The surface this nanobody covers is made of strands and helices lying side by side, with hydrophobic side chains exposed among polar and charged ones. It belongs to a DUF1488 domain-containing protein from Bradyrhizobium.

Here is the target sequence: MDGFKIKIARIEIISPNERGEDLRLAFQFESDQTSFSLPVFLNSREFDDTEVVEVARSKLYEVFRQLCDQCKVWQLSDDERRKLASINARPAS

And here is the starting binder, a nanobody of 115 residues: QVQLQESGGGLVQAGGSLRLSCAASGSIEDGDIITWYRQAPGKQREWVATMFGVDIIRYASSVEGRFTLSRDNAKNTVYLQMNSLKPEDTAVYYCNLADINENYWGQGTQVTVSS

In silico complex, binder last:
Amino acid sequence: MDGFKIKIARIEIISPNERGEDLRLAFQFESDQTSFSLPVFLNSREFDDTEVVEVARSKLYEVFRQLCDQCKVWQLSDDERRKLASINARPAS
Amino acid sequence: QVQLQESGGGLVQAGGSLRLSCAASGSIEDGDIITWYRQAPGKQREWVATMFGVDIIRYASSVEGRFTLSRDNAKNTVYLQMNSLKPEDTAVYYCNLADINENYWGQGTQVTVSS
């Protein structure tokens, strides 16, 4: 199946940063194409302990939405995609 | 779909101890959040303790020093050791597991502390 396997690999208490964030959640993302980790920082005083996951993934959604918007101009046109495919593949004689 | 099963409840005299277990049908991951709640008849559900991952544990002030939360990853089970029990600890105790997608609840186990 396409898509990412997503899990929270670790939760840590840290010294509060300038925004008062004292929780660090390490999210792990894995797919057939790539894998990566992202930290999410939360201020534990802003929510109930049992809401940590919901708050963290809402924050991640906003990050991904912004990145998706920023990367829109990185998309290849159909012509550009065909051009790269011909460079990477040897033509049949 | 994770299923949770609490056990270890029962009737105990004040000052006694019980160990509650919460067994999960699948792996409990280090990033999963495990919470115990309790609910006495006619009262709102009360937070008891939360385990964030493997080493971050928070307790309600009413149970701190008396209750200890722990886990056994090999058995996919979380424990709530309850010492120095008081009549006000009488309640149905519920285990909750939160992963990235969902919250899972057990059916609860009754703890009754007599004077």
């Amino acid at each position: 199946m396409d898509g990412f396997k997503i899990k929270i690999a670790r939760i840590e208490i840290i010294s509060p940063n300038e925004r008062g964030e004292d929780l660090r959640l390490a999210f792990q993302f894995e797919s057939d194409q790539t894998s990566f980790s992202l930290p999410v920082f939360l201020n534990s005083r802003e929510f109930d302990d049992t809401e940590v996951v919901e708050v963290a993934r809402s924050k991640l959604y906003e990050v991904f939405r912004q990145l998706c918007d920023q990367c829109k101009v990185w998309q290849l046109s159909d012509d550009e995609r065909r051009k790269l495919a011909s460079i990477n593949a040897r033509p049949a004689s | 779909q994770v299923q949770l099963q609490e056990s270890g409840g029962g009737l105990v005299q004040a000052g006694g101890s019980l160990r509650l277990s919460c067994a999960a049908s699948g792996s409990i991951e280090d990033g999963d959040i495990i919470t115990w709640y309790r609910q006495a008849p006619g009262k709102q559900r009360e937070w008891v303790a939360t385990m964030f991952g493997v080493d971050i544990i928070r307790y309600a002030s009413s149970v701190e020093g008396r209750f200890t939360l722990s886990r056994d990853n090999a058995k996919n089970t979380v424990y709530l050791q309850m010492n120095s029990l008081k009549p006000e600890d009488t309640a149905v105790y519920y285990c909750n597991l939160a992963d990235i997608n969902e919250n899972y609840w057990g059916q609860g186990t009754q703890v009754t502390v007599s004077s």

Residues are numbered sequentially along each chain, not by an antibody scheme. Every structure and every effect on binding described here comes from computation, not experiment. Each variant is built on the best design so far, which we call the reference, and is compared with it.

We begin in CDR2 with F52E. The binder's Phe52 rests against the target's Ile11, on a strand, and Asp49 and Val52, in a helix. Of the two, the reference and the F52E variant, the better predicted binder is the reference. The variant has no reliable bound pose, so we cannot describe new contacts. A carboxylate is probably a poor substitute for a ring between hydrophobic side chains, especially beside an aspartate.

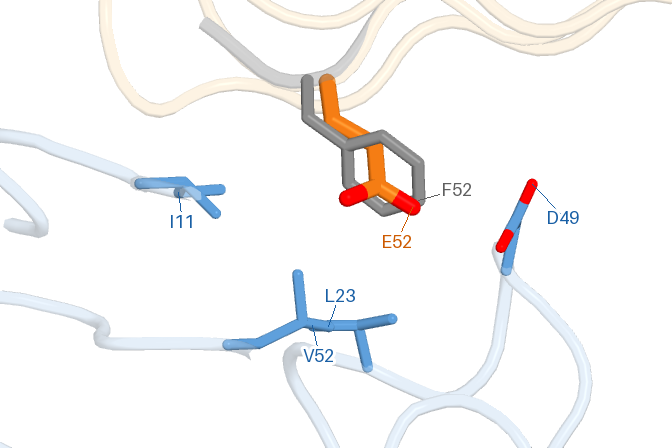
F52E with the target's Ile11, Leu23, Asp49 and Val52; in the close-ups the old side chain is gray, the new one orange and the target's residues blue. Throughout, dashed lines are the polar contacts of just the one model drawn; the text follows the consensus of the predictions, so the two can differ.

Next comes E102W, in CDR3, where Glu102 only grazes the target's Arg57. With E102W, the predicted hold on the target tightens. Tryptophan likewise only grazes Arg57, while the binder's framework Tyr37 picks up a hydrogen bond to Asp48 in a target loop. The effect may be indirect, since the tryptophan's own contacts do not explain it. E102W enters the reference.

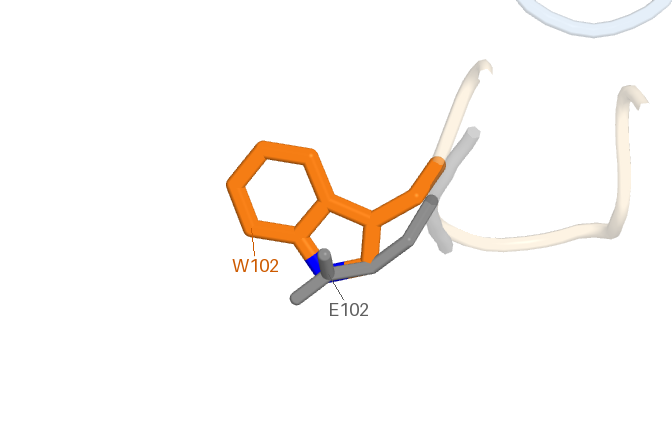
E102W, with no target residue near enough to be drawn.

Back in CDR2, I56T replaces an isoleucine lying against the target's Glu12 and Ile13. Predicted binding improves. Threonine keeps the Ile13 contact and lets go of Glu12, and the binder's Phe52 now reaches Ile13 too. Perhaps the smaller, more polar side chain lets the loop settle closer to the strand. We carry I56T forward.

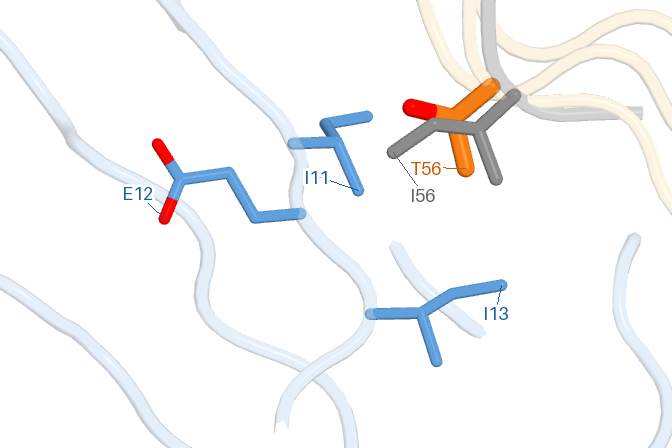
I56T with the target's Ile11, Glu12 and Ile13.

R58K exchanges one positive side chain for another in CDR2. In the current reference, Arg58 leans on the target's Ile13. The R58K variant shows essentially unchanged predicted binding. Lysine keeps that contact and forms a salt bridge with the target's Asp49, as arginine does in the starting design. Either long, basic residue seems able to serve, and Arg58 stays.

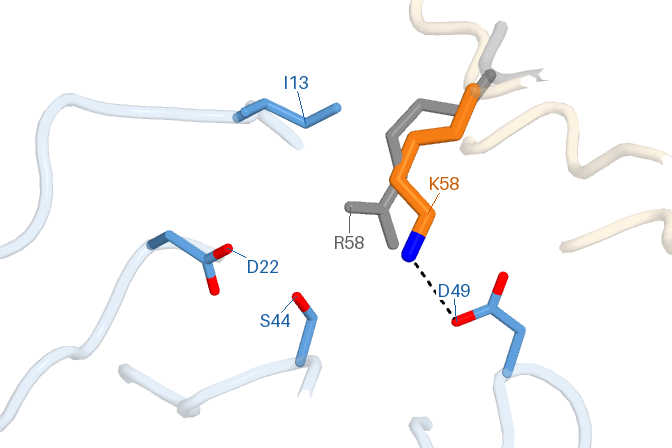
R58K with the target's Ile13, Asp22, Ser44 and Asp49.

Next door, I57L alters a binder residue that has no persistent contact with the target. The computed outcome is no real change. Leucine makes no lasting contact either, so the interface presumably has little way to tell these isomers apart. The reference keeps Ile57.

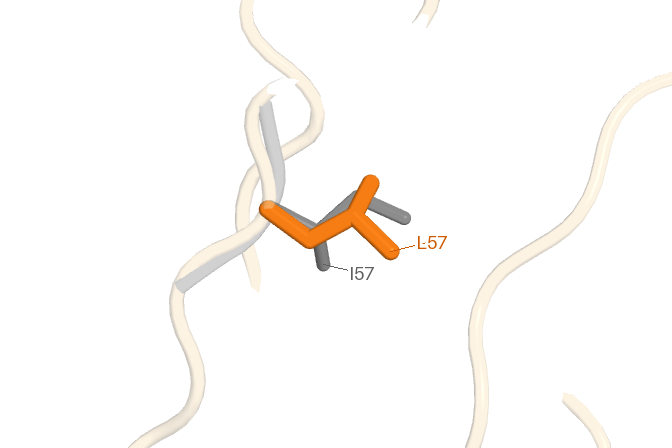
I57L, with no target residue within drawing range.

Now consider F52V. By this point the binder's Phe52 touches the target's Ile11, Ile13, Leu23 and Asp49. Between reference and variant, the reference is by far the better predicted binder. Once again no dependable pose emerges. Valine is hydrophobic but short, so taken with the glutamate result, this suggests that the site needs the reach and broad face of the ring as well as its nonpolar character.

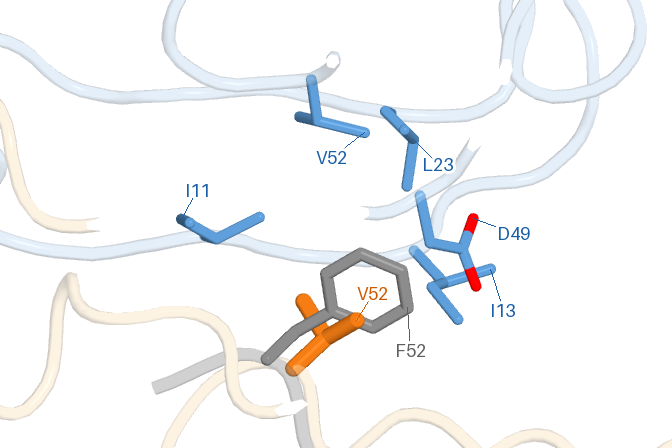
F52V with the target's Ile11, Ile13, Leu23, Asp49 and Val52.

D55W, also in CDR2, replaces an aspartate that makes no steady contact with the target. With D55W, the modelled grip tightens. The indole lies against the target's strand at Ala9, Arg10 and Ile11. A large, flat side chain can cover backbone and nonpolar atoms that a short carboxylate leaves exposed, and this added surface is the likely source of the gain. D55W joins the reference.

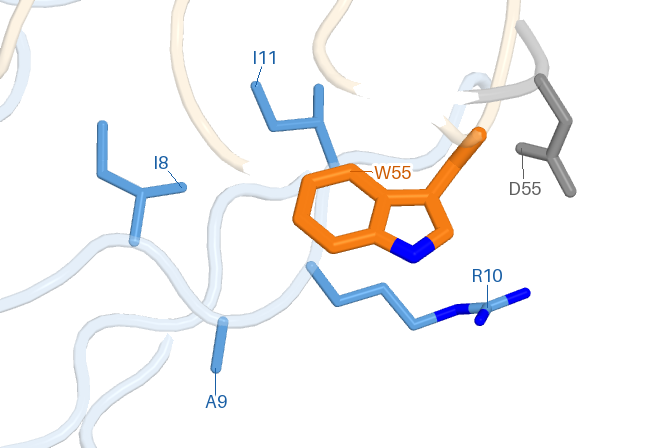
D55W with the target's Ile8, Ala9, Arg10 and Ile11.

We turn to CDR3 and I100F. The binder's Ile100 nestles against the target's Ile6, Lys7 and Phe27, and makes a backbone hydrogen bond with Arg57. Here predicted binding worsens. Phenylalanine retains Ile6, Phe27 and the hydrogen bond, but trades Lys7 for contact with Arg57. Elsewhere, the binder's Trp55 gains the target's Ile8, and its Thr35 loses the target's Thr50. The ring may be too bulky to fit without shifting the binder, and we keep isoleucine.

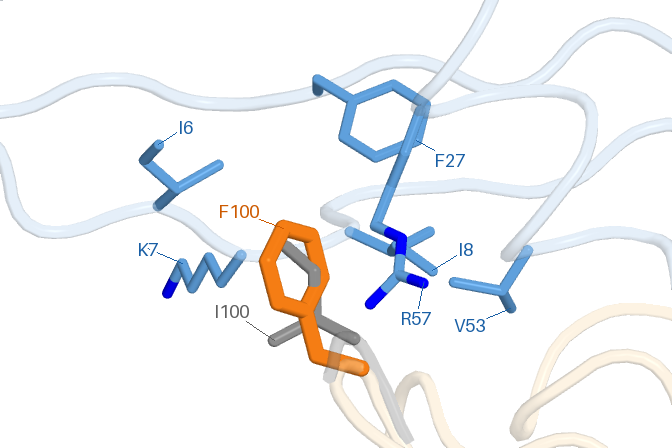
I100F with the target's Ile6, Lys7, Ile8, Phe27, Val53 and Arg57.

I100L starts from that same isoleucine, with the same partners. This variant shows about the same predicted binding as the reference. Leucine drops Lys7 but preserves Ile6, Phe27 and the backbone bond to Arg57. So the Lys7 contact appears dispensable, and what seems to suit this spot is a medium-sized aliphatic side chain. The reference is unchanged.

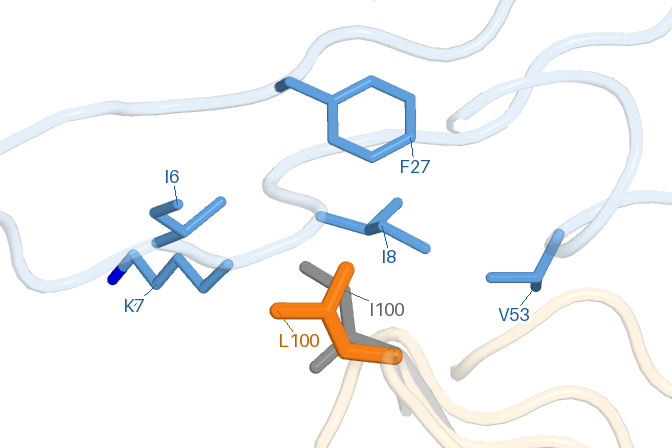
I100L with the target's Ile6, Lys7, Ile8, Phe27 and Val53.

In CDR1, G31A adds a methyl group to a glycine that just brushes the target's Ile8 and Ile11. The predicted outcome is a large loss. Alanine has no stable contact with the target, the binder's Asp32 comes against Ile8, and Trp55 loses Ile11. Glycine may permit a backbone shape or a close approach that alanine cannot, with consequences reaching into CDR2. Gly31 remains.

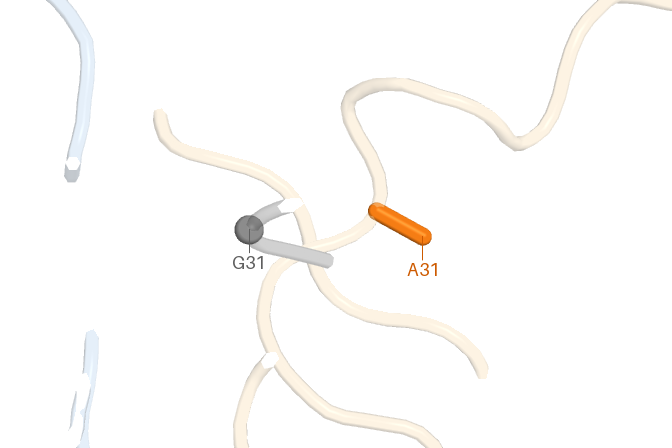
G31A, with the old binder laid onto the new pose and no target residue close enough to draw.

N101Q lengthens a CDR3 residue that makes a backbone hydrogen bond with the target's Arg57. Of the reference and this variant, neither is the clearly better predicted binder. Glutamine preserves the bond, as we might expect of an interaction made through the main chain. We stay with Asn101.

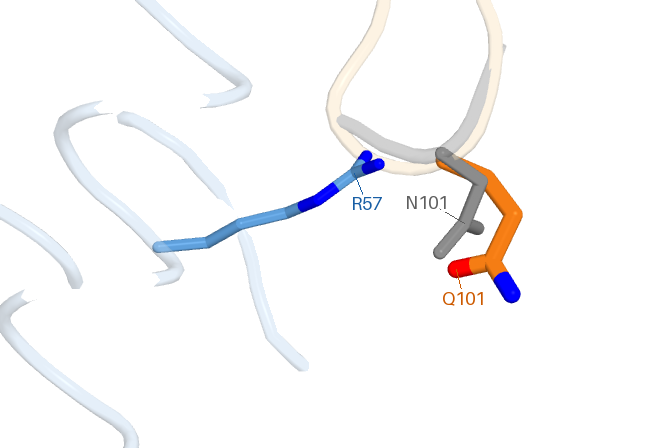
N101Q with the target's Arg57.

Also in CDR3 is A98P, where alanine sits lightly against Thr50 and Val53 of the target's helix. With A98P, the predicted hold loosens sharply. Proline makes the same faint contacts, but the binder's Ile33 loses its packing against Val53. Proline restricts the backbone and removes an amide hydrogen, so it may distort the base of the loop and disturb its neighbours. Alanine stays.

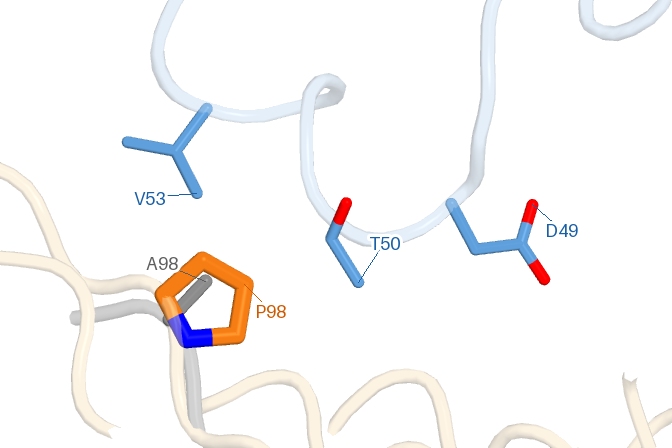
A98P with the target's Asp49, Thr50 and Val53.

Now two substitutions come together, T50V in CDR2 and N101H in CDR3. The binder's Thr50 both touches and hydrogen-bonds to the target's Asp49, while Asn101 has its backbone bond to Arg57. For this pair, predicted binding worsens greatly. His101 keeps the backbone bond, whereas valine still touches Asp49 but has no hydroxyl to offer it. Leaving that carboxylate against a nonpolar group is a plausible cost, but neither substitution is tried alone, so we cannot assign the blame. Both are left behind.

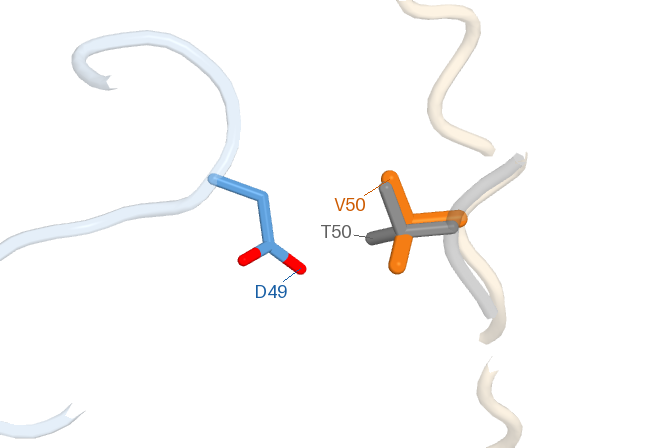
T50V with the target's Asp49.

Another pair, D99Q and I100L, lies within CDR3. Asp99 skims the target's Val53, and Ile100 has its contacts with Ile6, Lys7, Phe27 and Arg57. This variant shows improved predicted binding. Glutamine still only skims Val53, and leucine behaves as before, keeping all but Lys7. Since I100L alone makes no difference on this same reference, the gain points to D99Q, by itself or in concert with leucine. Removing a charge near the hydrophobic valine might help, though the contacts do not show why. Both substitutions are carried forward.

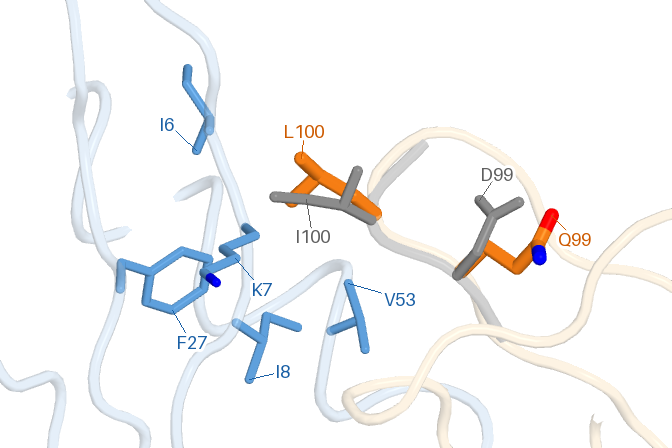
D99Q and I100L with the target's Ile6, Lys7, Ile8, Phe27 and Val53.

I33V trims a CDR1 side chain that touches the target's Ile11, Val52 and Val53. The computed outcome is no appreciable change. The shorter residue gives up Ile11 but holds both helix valines. The lost contact may matter little because the binder's Phe52 and Trp55 also cover Ile11. Ile33 is retained.

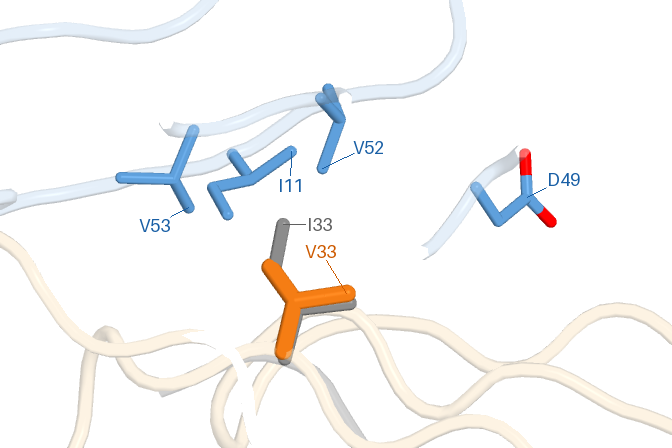
I33V with the target's Ile11, Asp49, Val52 and Val53.

Then I33V is combined with I57A in CDR2. The binder's Ile33 has the contacts we just saw, and its Ile57 has no regular partner on the target. Neither variant nor reference is clearly the better predicted binder. Val33 now touches only the target's Val53, and Ala57 grazes Ile13. Meanwhile the binder's Arg58 forms a salt bridge with the target's Asp22, and Ala98 settles against Val53. These small gains and losses may offset one another, and the reference stands.

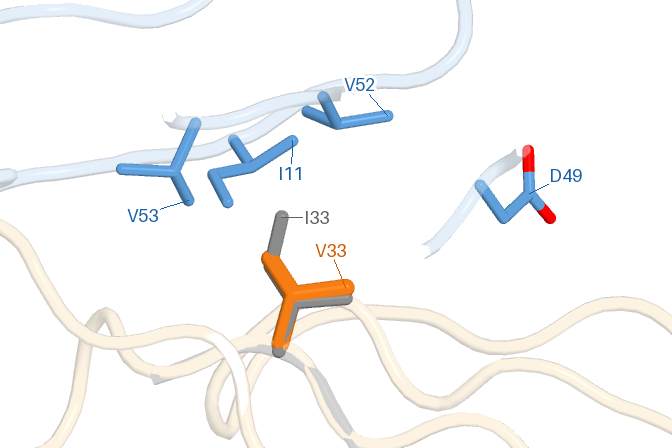
I33V, in the variant that also carries I57A, with the target's Ile11, Asp49, Val52 and Val53.

That leaves our best design, which carries D55W, I56T, D99Q, I100L and E102W. It is predicted to bind far better than the starting nanobody, and its interface is modelled with confidence.

Its sequence is: QVQLQESGGGLVQAGGSLRLSCAASGSIEDGDIITWYRQAPGKQREWVATMFGVWTIRYASSVEGRFTLSRDNAKNTVYLQMNSLKPEDTAVYYCNLAQLNWNYWGQGTQVTVSS

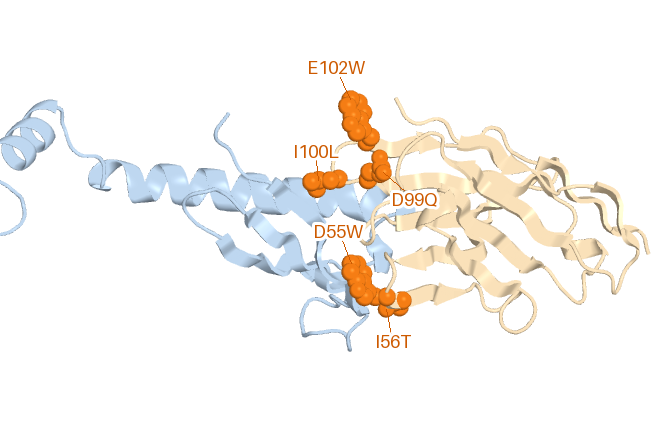
The whole final complex, with the target in pale blue, the binder in pale orange and the side chains that differ from the start as orange spheres.

So what does this target want from a binder? Along its strands, the predictions favor broad nonpolar cover: phenylalanine at binder position 52 against the target's Ile11 and Leu23, and tryptophan at 55 over Ala9 to Ile11, with a smaller threonine at 56 beside Ile13. At binder position 100 they favor isoleucine or leucine against Ile6 and Phe27, with the backbone bonded to Arg57.

On the helix, the models surround the target's Asp49 with polar partners: hydrogen bonds from the binder's Trp47 and Thr50, and a salt bridge from position 58, where arginine or lysine will do. The target's Thr50 is covered by the binder's Thr35, Tyr37, Asn96 and Trp105, and its valines by isoleucine or valine at 33. The predictions also prefer tryptophan to glutamate at 102 and, alongside Leu100, glutamine to aspartate at 99, for reasons the contacts leave open. Binder position 57 appears forgiving, and 101 accepts either amide.

What the predictions disfavor is an acidic or small residue at binder position 52, phenylalanine at 100, and the pairing of Val50 with His101. They also favor leaving Gly31 and Ala98 alone: these binder residues hardly touch the target, yet alanine at 31 or proline at 98 carries a heavy predicted cost.